# Nanobody substitutions against a Kunitz domain protein

The target was a BPTI/Kunitz inhibitor domain-containing protein from the melanogaster group.

Target sequence: MKVYILIWTILALTADINGLVCNLEPFVQGSCLELTDLYSYVEYKNDCVYWQGCLLNGNHFSKKEECEDMCKQ

Starting nanobody, numbered sequentially along the chain: QWQLVESGGGLVQAGGSLRLSCTASGFTDEIYGMGWYRQTAGNEREWVAFIHHDDRTYYADSVKGRFTISRDNAKNTVYLQMNSLKPEDTAVYYCAAEALTRRGGSLKLYRYWGQGTPVTVSS

In silico complex, binder last:
Amino acid sequence: MKVYILIWTILALTADINGLVCNLEPFVQGSCLELTDLYSYVEYKNDCVYWQGCLLNGNHFSKKEECEDMCKQ
Amino acid sequence: QWQLVESGGGLVQAGGSLRLSCTASGFTDEIYGMGWYRQTAGNEREWVAFIHHDDRTYYADSVKGRFTISRDNAKNTVYLQMNSLKPEDTAVYYCAAEALTRRGGSLKLYRYWGQGTPVTVSS
């Protein structure tokens, strides 16, 4: 029971961490010399939306498939 | 045809206040949000503040506590209340609208710009 509960808790925390990226603010403006093609997950649309911006950590994906695989439900 | 009409810019003494307005009309696509950017000569446009369609607000660190973004009940006019102005706030302020457009089966975000309203803060 104790090990099973710990394993369950770790799995739940991992899922929450991955889901946290999807809930981060999309389209965050950054500073860079050249804009790149990006995708951000928009929760109320359940869709990965194309935009141009600076690649940062967070809800920014360089490929649509990455965004969809991680976030799209 | 879409329009973004800005007003409220001008000359103000340091420590003073100004209120910028931007009215959006003629947008057929869903508006994700609206915000303000500013630009000084020889520099890139700098993000200032943003208000989402659900009224959540975000601010650049340089303006937090001094600037407040809001909008009217009809959701088509956005305001930037600028308090405790500094000479460093001198810039052309641009209204921006972010719209979600579906093209070729893909949802895309496009940013649209007003013409800009100059703000000068004298020392």

All structures and binding effects described here were computed, and none was measured.

## 1. Y32T

With Y32T in CDR1, predicted target engagement fell far below that of the starting design. The binder's tyrosine had hydrogen-bonded to target E25 and rested against target F27 and Y44. With threonine, the complex could not be modeled reliably. The short side chain probably could neither reach the carboxylate nor replace the aromatic packing.

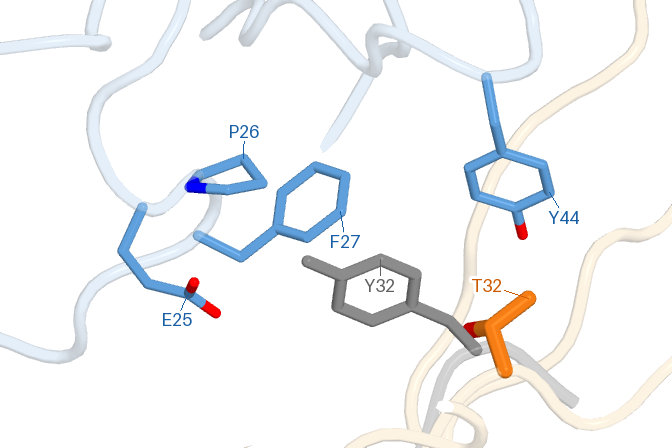
Y32T overlaid on the earlier design's pose, with the old side chain in gray, the new one in orange, and target E25, P26, F27 and Y44 in blue. Only one of the repeated predictions is pictured each time, with dashes for its possible hydrogen bonds; some don't hold up in repeat predictions, and the text doesn't count them.

## 2. S106E

Under S106E in CDR3, interaction with the target was predicted to be more favorable. The serine had only grazed target K64, whereas glutamate formed a hydrogen bond with Y39 on a target strand. Its greater length plausibly brought an acceptor within reach of the tyrosine hydroxyl. This variant replaced the start as the incumbent.

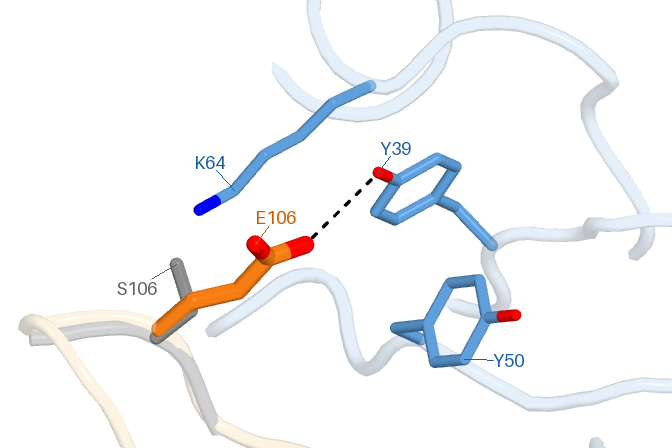
S106E beside target Y39, Y50 and K64.

## 3. L109I

As a result of L109I in CDR3, much predicted affinity was lost. The leucine had lain against target F27 and W51 while its backbone hydrogen-bonded to that of target Y50. Isoleucine gave no dependable binding arrangement. Both residues are hydrophobic and equal in size, so shape was the likely cause: branching next to the backbone may have spoiled the fit against the two rings.

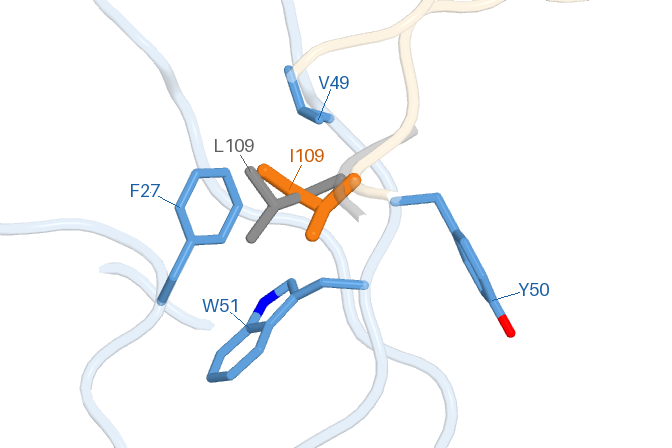
L109I with target F27, V49, Y50 and W51.

## 4. L107R

For L107R in CDR3, modeled binding worsened sharply. The leucine had touched target K45 and V49 and made a second main-chain hydrogen bond with target Y50. The arginine variant could not be placed on the target with certainty. A long cationic side chain probably suited neither the nonpolar valine nor the like-charged lysine.

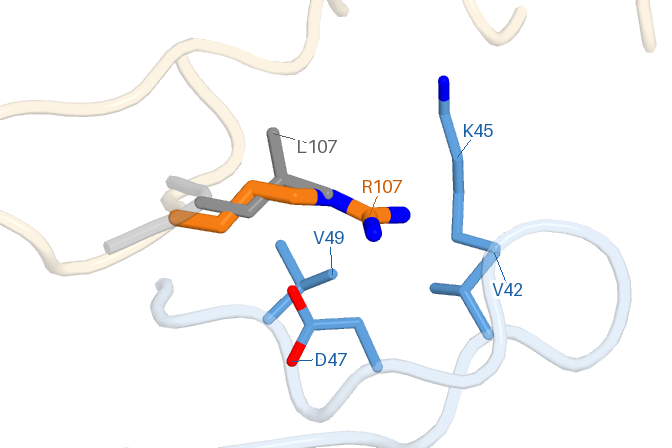
L107R superimposed on the earlier pose, near target V42, K45, D47 and V49.

## 5. R111T

The CDR3 variant R111T was compared with the incumbent, and its predicted binding was judged far worse. Arginine had donated a hydrogen bond to Q29 in a target loop, and no trustworthy complex emerged with threonine. Although also polar, threonine was presumably too short to span the gap.

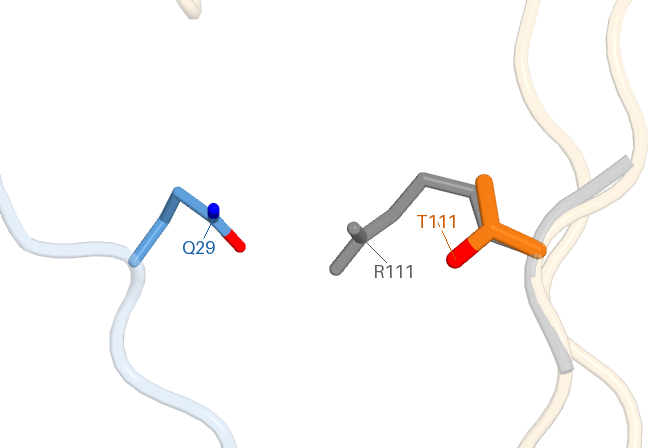
R111T laid over the earlier pose, with target Q29.

## 6. H52R

When H52R in CDR2 was modeled, the complex was strongly destabilized. Histidine had hydrogen-bonded to target E25, while arginine left the binding geometry unresolved. Arginine can pair with glutamate in principle, but here it may have been too long to fit among binder Y32 and Y58, which approached the same target residue.

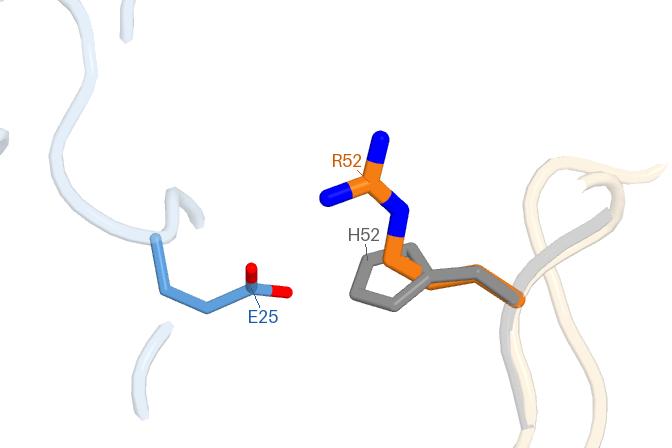
H52R overlaid on the earlier pose, with target E25.

## 7. H52N

The effect of H52N was an improvement in predicted target engagement over the incumbent. Asparagine kept the hydrogen bond to target E25. Elsewhere, binder Y32 gained packing against that glutamate, binder W47 came against target Q29, and binder E98 hydrogen-bonded to the same glutamine.

Taken with the arginine result, this suggested that a compact donor satisfied target E25 while leaving its neighbors room to settle. The incumbent became H52N/S106E.

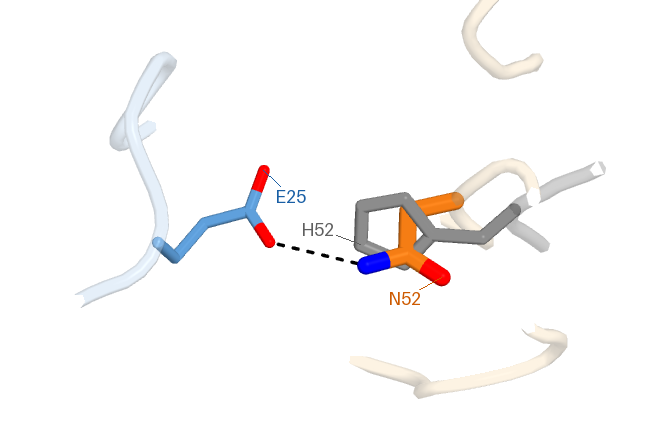
H52N next to target E25.

## 8. L100W

With L100W in CDR3, the computed interaction was heavily disfavored. Leucine had contacted target V49, and tryptophan extended this to target F27, V42 and K45. Binder R111 also gained a hydrogen bond to the backbone of target Q52.

However, binder E30 lost its hydrogen bond and packing with target Y44, along with its salt bridge to target K45. The bulky indole seemed to gain surface at the cost of CDR1's hold on the target helix.

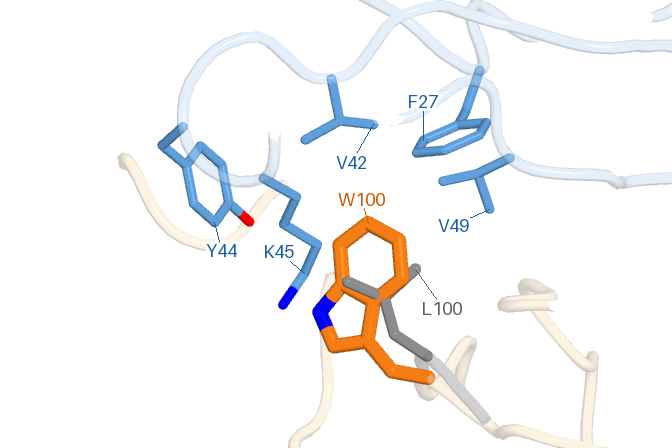
L100W among target F27, V42, Y44, K45 and V49.

## 9. E98F

Through E98F in CDR3, substantial predicted affinity was gained. Glutamate's hydrogen bond to target Q29 gave way to a phenyl ring lying against that residue. Binder W47 added contact with target G30 and a backbone hydrogen bond to target S31, and binder R111 bonded to the backbone of target Q52. Binder Y58 lost its hydrogen bond to target E25.

The ring may have seated the target loop more snugly while avoiding the cost of burying a charge. H52N/E98F/S106E was carried forward as the incumbent.

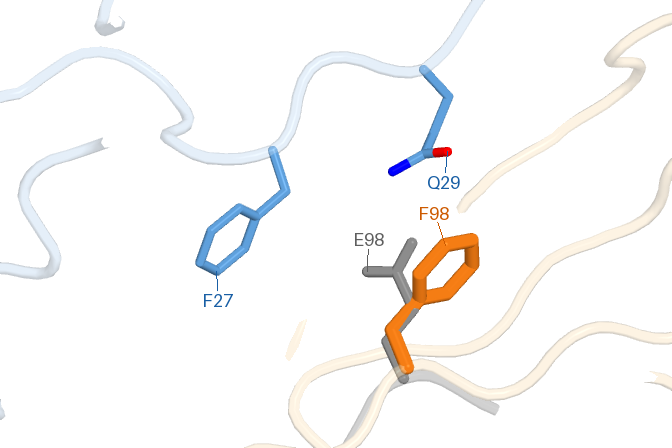
E98F with target F27 and Q29.

## 10. L100H

In the case of L100H, predicted binding became much worse. Histidine retained leucine's contacts with target F27 and V49, touched target K45 and hydrogen-bonded to target Y44. Binder Y58 regained its bond to target E25, but the salt bridge between binder R102 and target D47 disappeared.

As with tryptophan, extra local contacts came with the loss of a salt bridge elsewhere. Leucine probably filled this spot with less disturbance than either ring.

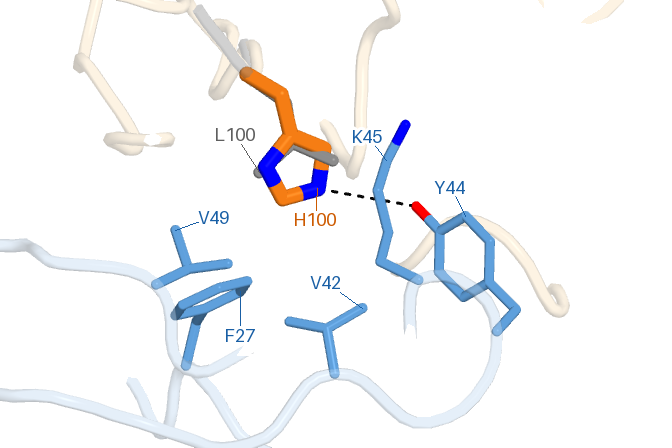
L100H among target F27, V42, Y44, K45 and V49.

## 11. F98I

Set against the incumbent, F98I was predicted to bind less well. Isoleucine leaned on target F27 instead of Q29. New contacts from binder L100 to target K45 and from binder R111 to target W51 did not make up the difference. Hydrophobicity alone thus appeared insufficient, and a flat ring was probably the better partner for the glutamine.

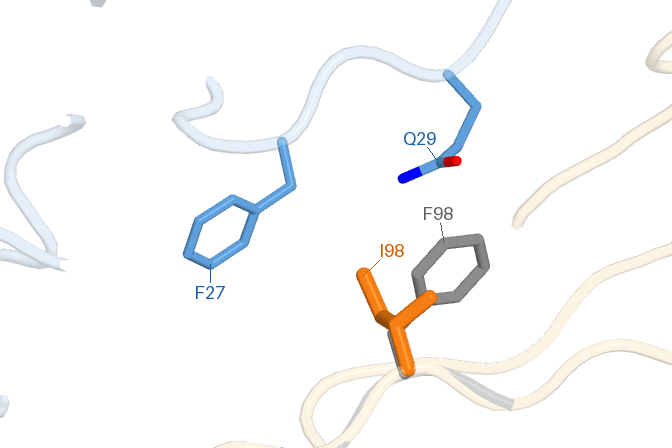
F98I with target F27 and Q29.

## 12. F98R

Modeling F98R destabilized the complex severely. Where phenylalanine had covered target Q29, arginine yielded no credible placement of the binder. Both charged residues tried here fared far worse than phenylalanine, consistent with a site that tolerated charge poorly.

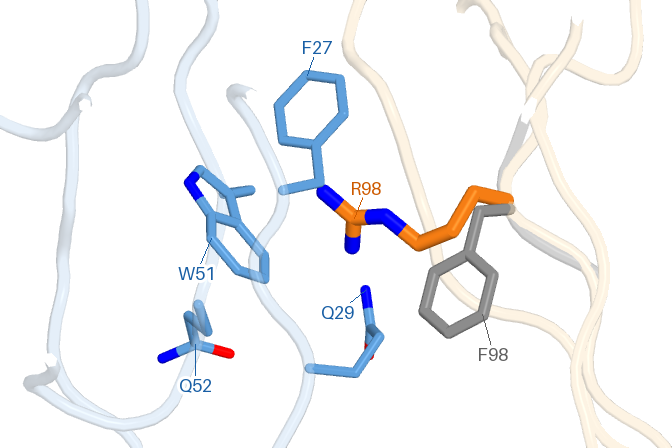
F98R superimposed on the earlier pose, with target F27, Q29, W51 and Q52.

## 13. R111L

R111L greatly reduced predicted engagement relative to the incumbent. Arginine had hydrogen-bonded to the backbone of target Q52, whereas leucine found no lasting contact. Binder W47 also lost its interactions with target G30 and S31, and binder F50 parted from target Q29. Together with the threonine variant, this implied that the position needed both reach and a hydrogen-bond donor.

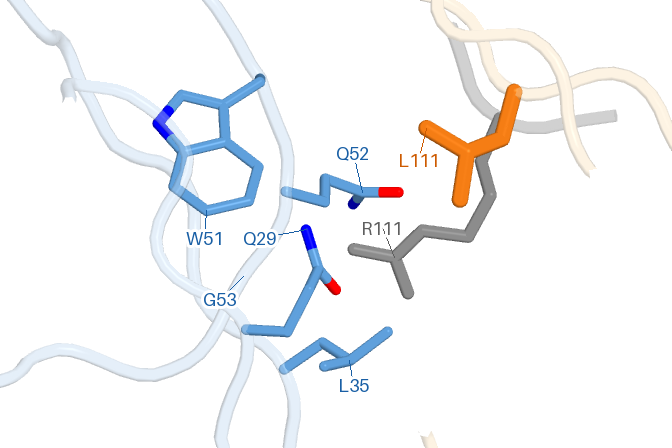
R111L with target Q29, L35, W51, Q52 and G53.

## 14. H53F

Under H53F in CDR2, the predicted interaction was essentially unaffected. Phenylalanine lay against Y44 on the target helix, as histidine had, so either ring seemed able to serve. The incumbent kept H53.

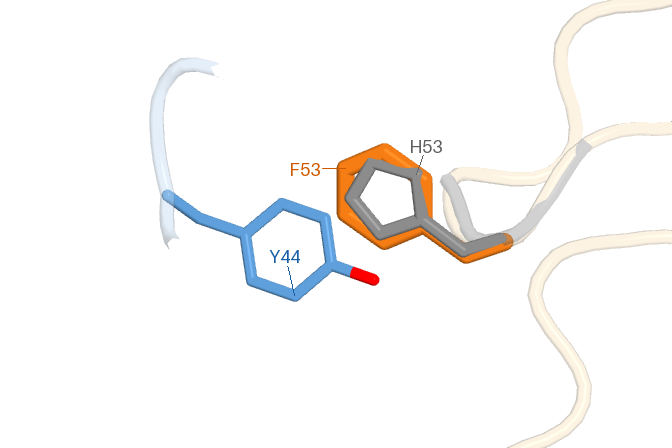
H53F beside target Y44.

## 15. H53M

As a result of H53M, predicted affinity was lost. Methionine still touched target Y44, so the contacts alone did not explain the decline. Since histidine and phenylalanine performed alike, a rigid ring may have suited the tyrosine better than a flexible chain.

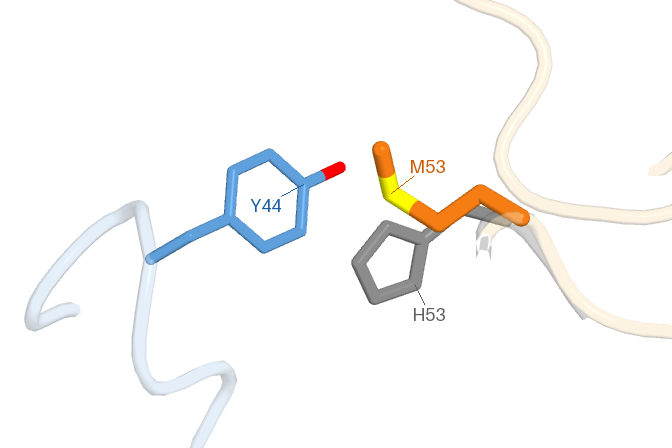
H53M beside target Y44.

## 16. F50K

For F50K in CDR2, computed binding worsened by a wide margin. Phenylalanine had pressed against target Q29, while lysine only brushed target E25, P26 and F27. Binder Y32 lost its packing with target E25 and P26, as did binder W47 with target G30. Replacing the ring with a flexible, charged chain probably removed support for this loop.

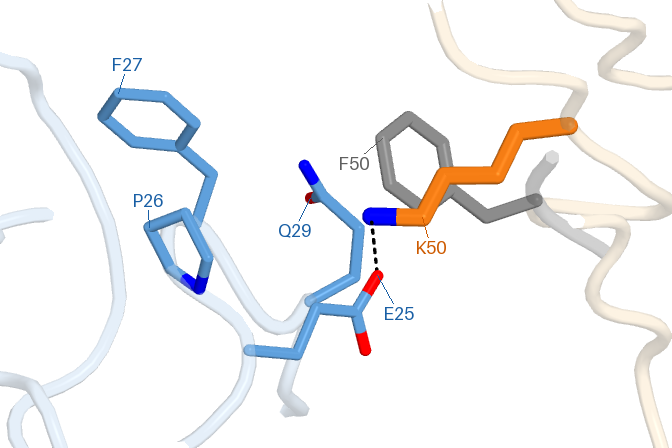
F50K with target E25, P26, F27 and Q29.

## The final design and what the target favored

The best design overall was H52N/E98F/S106E. It was predicted to bind far better than the start, and its interface was modeled with confidence.

Final sequence: QWQLVESGGGLVQAGGSLRLSCTASGFTDEIYGMGWYRQTAGNEREWVAFINHDDRTYYADSVKGRFTISRDNAKNTVYLQMNSLKPEDTAVYYCAAFALTRRGGELKLYRYWGQGTPVTVSS

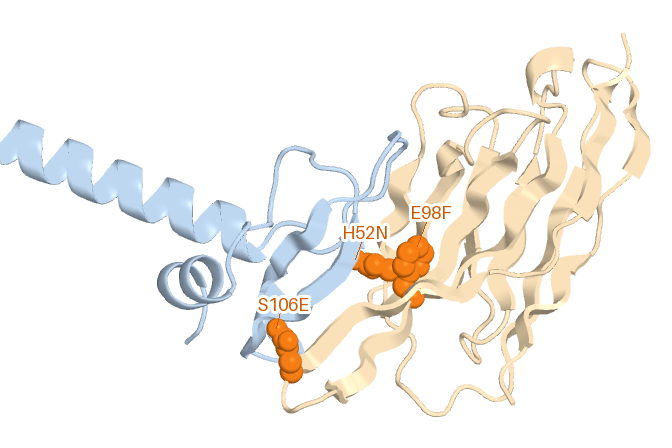
The whole final complex, with the target in pale blue, the binder in pale orange and the H52N/E98F/S106E side chains as orange spheres.

Along the target loop from E25 to S31, the predictions favored an aromatic binder surface made of Y32, W47, F50 and F98, the last three gathered around target Q29. They also favored a compact donor, binder N52, facing target E25.

Along the target strand bearing V49 to W51, they favored leucines at binder positions 100, 107 and 109, the latter two also pairing with the backbone of target Y50. Long polar side chains did best at binder 106 and 111, where glutamate reached target Y39 and arginine the backbone of target Q52. At binder 53, a ring was preferred against target Y44. The salt bridges from binder E30 and R102 to target K45 and D47 appeared worth preserving, although neither binder residue was substituted directly.

The predictions disfavored shortening binder residues 32 or 111, placing long cationic chains at 50, 52, 98 or 107, branching close to the backbone at 109, and introducing rings at 100, even when those rings added contacts.